# Design review: a minibinder against CbiX

The target is the cobalamin biosynthesis protein CbiX from Sphaerotilaceae.

Target sequence: MSRALILLAHGARNPAWAAPFEAVVERIRAVQPALTVRLAFLELMPPDLTTVLHELAEAGTTDIEVMPMFLGGAGHVLRDVPPILEAVQAERDLRIHMHPALGQWAGMVEAMAAVCLSVLQGPRP

Starting binder sequence: SMTIEEQIDQVESQLDSTKMEMRSGYFYLLYMAAEGNNDKEAIQETYDNIAELEQEAKALEKQLAELKAQAQ

All structures and outcomes described here are computed predictions, and none has been measured.

## 1. S13M/L53F

With S13M in helix 1 and L53F in helix 2, the binder is predicted to bind far worse than its parent, the starting sequence. In the parent, S13 grazes target H76 and L53 rests against target W17. The variant cannot be placed reliably, so neither larger side chain can be singled out.

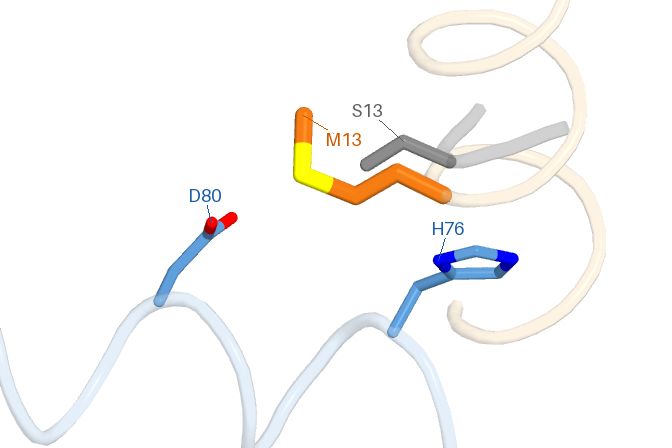
S13M near target H76 and D80, with the old side chain gray, the new one orange and target residues blue. Throughout, dashed lines are the polar contacts of just the one model drawn; the text goes by what most predictions agree on, which may be fewer bonds.

## 2. N49Y

N49Y, in helix 2, greatly reduces predicted binding. Like the asparagine, the tyrosine lies against target W17, and it adds packing and a hydrogen bond with target R13. These extra contacts do not explain the loss, though the ring may disturb an arginine that binder E21 and E56 already engage.

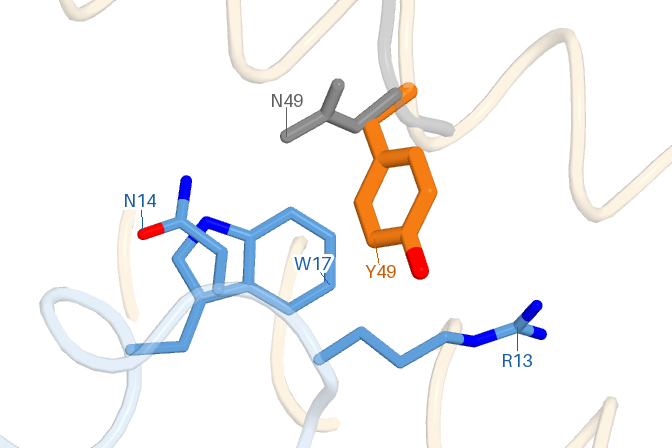
N49Y beside target R13, N14 and W17.

## 3. L53V

The L53V design underperforms in silico. Leucine reaches target W17 from helix 2, whereas the shorter valine only brushes target R13. Losing hydrophobic cover on the indole is a likely cost.

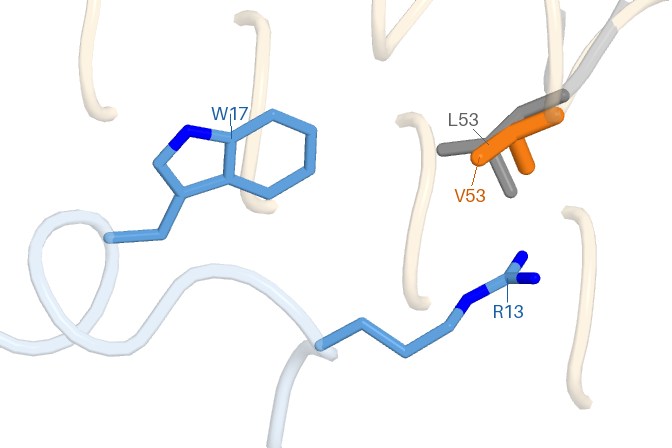
L53V with target R13 and W17.

## 4. F27M/Y28A/E45D

F27M/Y28A/E45D is expected to be a much weaker binder. In the parent's helix 1, F27 sits on target P20 and F21, and Y28 covers target A16, W17 and A19. E45, in helix 2, only skims target N14. No dependable complex emerges for the variant. Removing both rings from a hydrophobic patch is a plausible cause, but no substitution is isolated.

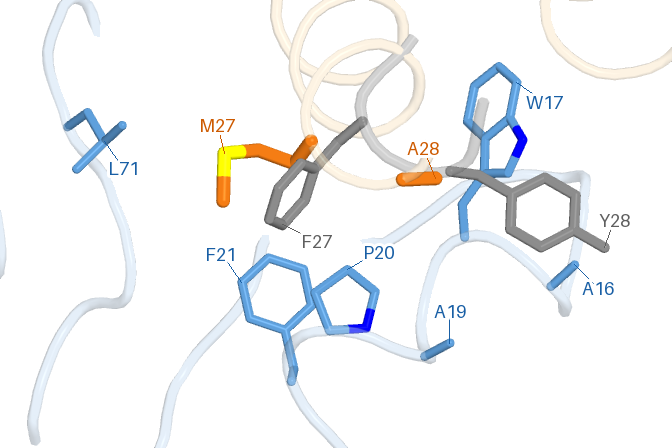
Y28A and F27M against target A16, W17, A19, P20, F21 and L71.

## 5. T46S

T46S improves predicted binding, and this design becomes the parent. Threonine at this helix 2 position leans on target W17, and serine keeps that contact while adding a hydrogen bond to it. Dropping the methyl group may free the hydroxyl to turn toward the tryptophan.

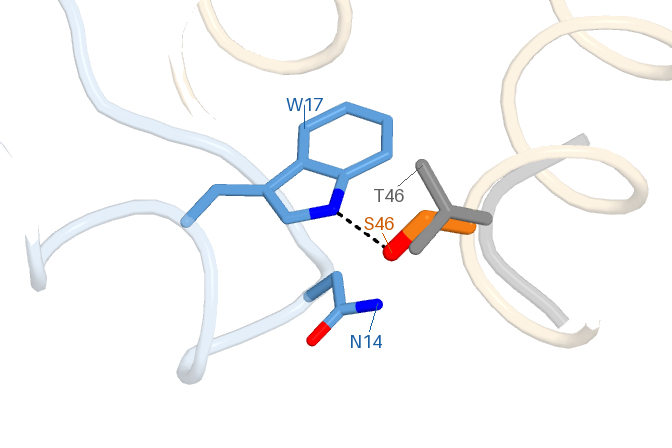
T46S beside target N14 and W17.

## 6. E21D

E21D, in helix 1, is expected to reduce affinity. Aspartate retains the packing against target A12 and L44 and the salt bridge to target R13, but loses the hydrogen bond to that arginine's backbone. Binder S24 also gains contact with target W17. The shorter side chain probably cannot reach both parts of R13.

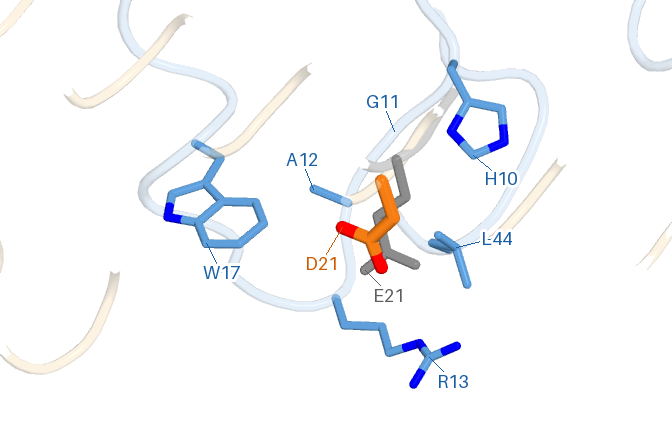
E21D among target H10, G11, A12, R13, W17 and L44.

## 7. M20Q/S24A/Y31W

M20Q/S24A/Y31W, all in helix 1, outperforms the parent in silico and is carried forward. Q20 keeps methionine's contacts with target H10 and F70, gives up target A74, and hydrogen-bonds to the backbone of target G72 and G73. An amide suits a glycine-rich loop, whose backbone is accessible.

Binder A24, like the serine before it, touches the target only lightly, and W31 covers target A19, P20 and A23 as tyrosine does. The new hydrogen bonds are an attractive explanation, but the gain belongs to the combination.

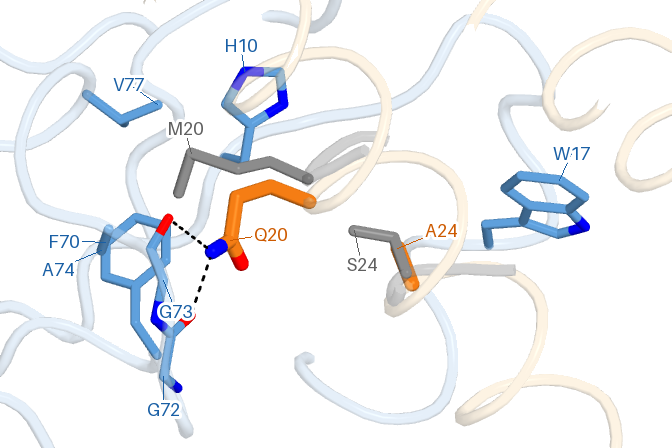
M20Q and S24A with target H10, W17, F70, G72, G73, A74 and V77.

## 8. E21A

Predicted binding falls sharply with E21A. Alanine lacks the carboxylate that holds both the side chain and backbone of target R13, and the variant has no reliable binding mode. This single substitution suggests that the helix 1 glutamate is an anchor.

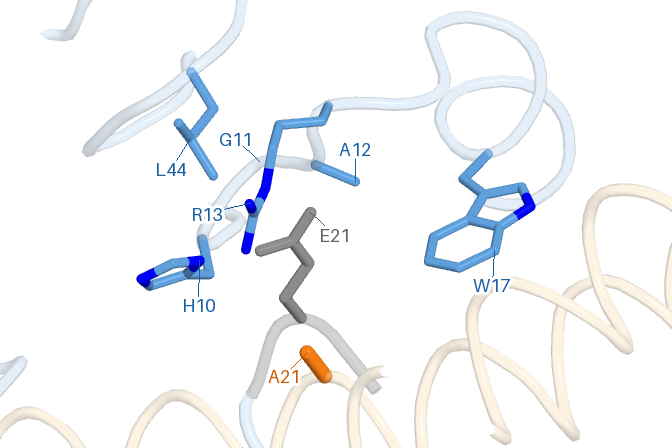
E21A laid onto the parent's pose, near target H10, G11, A12, R13, W17 and L44.

## 9. E12K/Q20S/R23M

The helix 1 combination E12K/Q20S/R23M is predicted to bind worse. K12 loses the glutamate's contact with target H76. S20 still meets target H10 but seems too short for target F70, G72 and G73. M23 trades arginine's hydrogen bond to the G72 backbone for packing against target L71. Any of these changes could contribute.

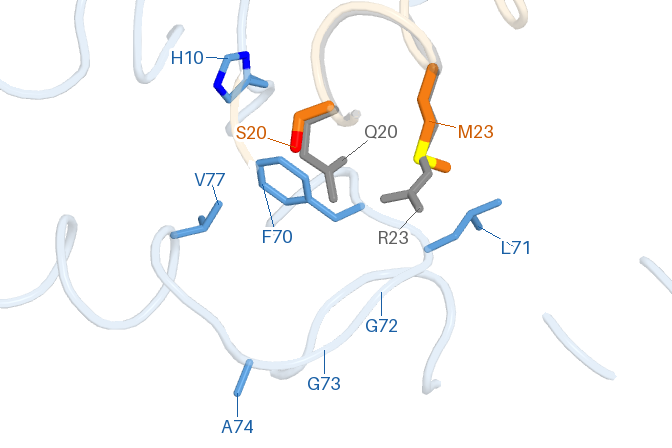
Q20S and R23M with target H10, F70, L71, G72, G73, A74 and V77.

## 10. E21L

E21L underperforms by a wide margin in silico, leaving the binder's placement uncertain. Leucine could in principle pack against target A12 and L44, but cannot reproduce glutamate's polar bonds to target R13. Hydrophobic bulk appears to be no replacement for the charge.

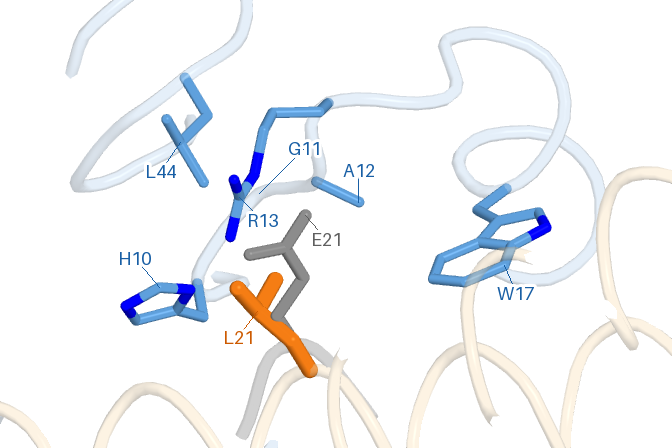
E21L overlaid on the parent's pose, with target H10, G11, A12, R13, W17 and L44.

## 11. E12A/S17Q/E21T

A much weaker binder is expected from E12A/S17Q/E21T. In the parent's helix 1, E12 contacts target H76, S17 grazes target H10, E43 and V77, and E21 holds target R13. The modelled complex is too uncertain to assign new contacts. Losing the E21 carboxylate could suffice, as designs 8 and 10 suggest, although the other substitutions may contribute.

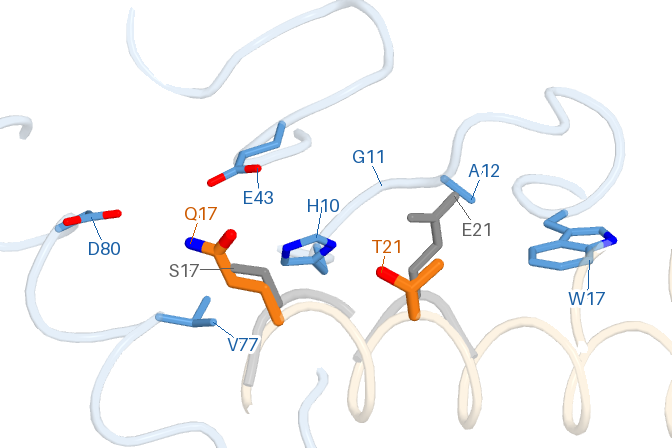
E21T and S17Q laid onto the parent's pose, near target H10, G11, A12, W17, E43, V77 and D80.

## 12. R23E/L30A

R23E/L30A is expected to enhance affinity, and both helix 1 substitutions enter the parent. E23 gives up arginine's hydrogen bond to the target G72 backbone and makes no lasting contact. Binder position 30 has none before or after. The contacts do not explain the gain; altered charge or helix stability is only a possibility.

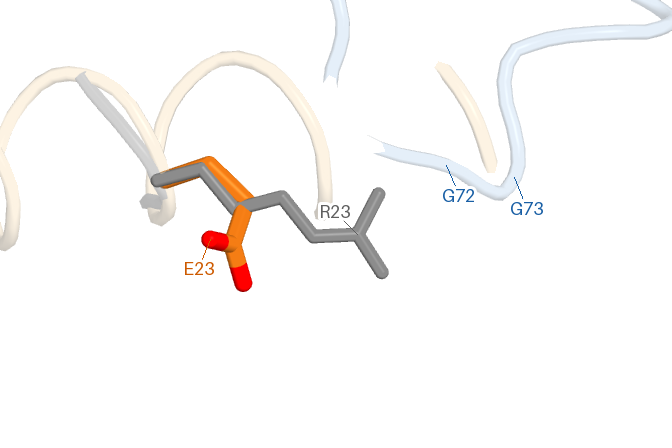
R23E near target G72 and G73.

## 13. E12R/S17N/Q20H

With E12R/S17N/Q20H in helix 1, predicted binding is reduced. R12 loses contact with target H76, while N17 turns a glancing approach into packing and hydrogen bonds with target H10 and H76. H20 keeps target H10, F70 and the G73 hydrogen bond, and adds V77, but loses the bond to G72. Binder Y28 also slips off target A19. The new contacts apparently fail to offset the losses.

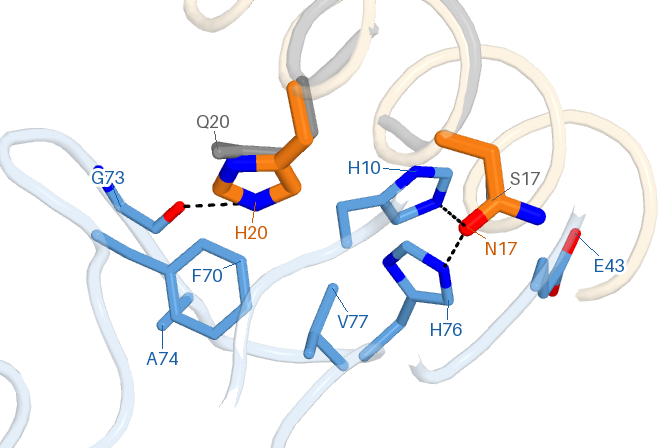
Q20H and S17N among target H10, E43, F70, G73, A74, H76 and V77.

## 14. Q14E/A24S/N49D

Q14E/A24S/N49D leaves predicted binding essentially unchanged, so the parent stays. In helix 1, position 14 still has no steady contact and position 24 remains marginal. In helix 2, D49 stays against target W17 and adds a hydrogen bond to target N14.

Elsewhere, binder D16 exchanges packing against target H76 for contact with G75 and a bond to the H76 backbone. Binder S17 gains a hydrogen bond to target E43, while Q20 loses its bond to target G72. These shifts may cancel.

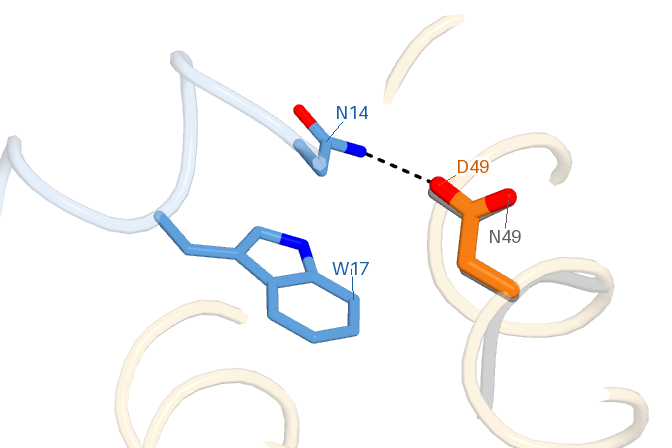
N49D beside target N14 and W17.

## 15. S13H/D16R/Q20T

S13H/D16R/Q20T, along helix 1, underperforms in silico. H13 swaps serine's packing against target H76 for a hydrogen bond to target D80. R16 still touches H76 but lacks aspartate's hydrogen bond, and binder E12 loses H76 too. T20 retains target H10 and F70 without bonding to the glycine loop. Binder S17 and E21 gain contacts with target E43 and L44, respectively, but the looser hold on H76 and the loop may matter more.

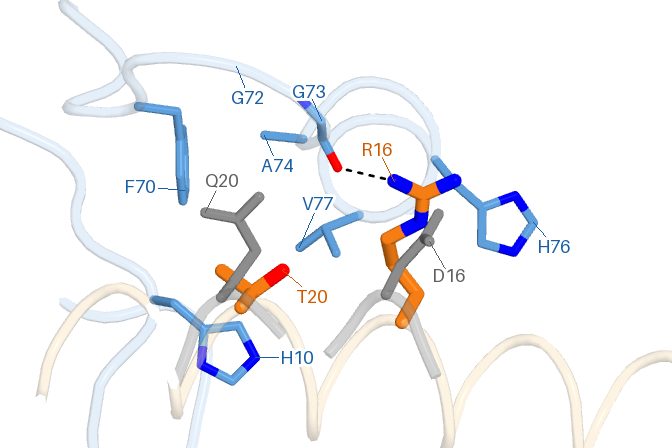
Q20T and D16R with target H10, F70, G72, G73, A74, H76 and V77.

## 16. Q20M/S46T/N49D

Q20M/S46T/N49D is predicted to bind worse than the parent. In helix 1, M20 lies against target H10, F70, A74 and V77 but forfeits the hydrogen bonds to G72 and G73. In helix 2, T46 and D49 still touch target W17, but serine's hydrogen bond and the packing from binder I50 disappear. The result fits designs 5 and 7 without separating the two reversions.

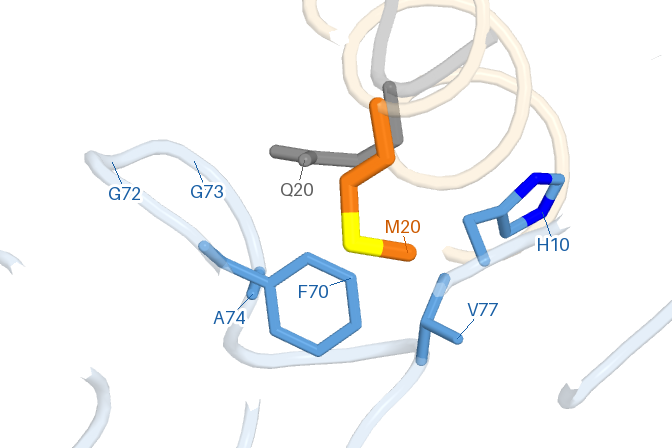
Q20M against target H10, F70, G72, G73, A74 and V77.

## The resulting binder

Design 12 is the best overall. It carries M20Q/R23E/S24A/L30A/Y31W/T46S and is predicted to bind far better than the starting binder, with a confidently modelled interface.

Final sequence: SMTIEEQIDQVESQLDSTKQEMEAGYFYLAWMAAEGNNDKEAIQESYDNIAELEQEAKALEKQLAELKAQAQ

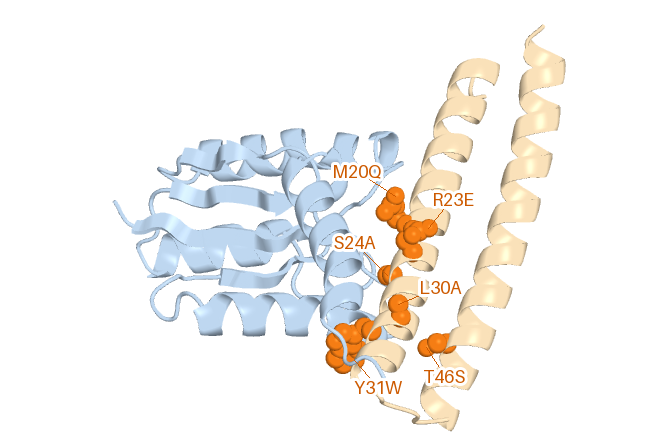
The whole final complex, with the target pale blue, the binder pale orange and side chains that differ from the start as orange spheres.

## What this target wants

The predictions most clearly favor glutamate at binder position 21, long enough to engage both the charge and backbone of target R13. Binder E56 supplies another salt bridge to R13, though it is never varied.

Around target W17, they favor a small hydrogen-bonding serine at binder position 46 and leucine's reach at 53, alongside N49 and I50. Binder aromatics F27, Y28 and W31 cover the target helix from A16 to A23.

Glutamine appears to suit binder position 20, packing against target H10 and F70 while bonding to the glycine loop, although all the evidence comes from combined substitutions. Binder D9, E12, S13 and D16 surround target H76 with polar side chains, and D9 also pairs with target R79. Binder E23 and A30 are favored together despite making no steady contact.

The predictions argue against shortening or neutralizing binder E21, placing tyrosine at 49 or valine at 53, and combinations that strip the rings from 27 and 28. Added contacts alone do not ensure better predicted binding.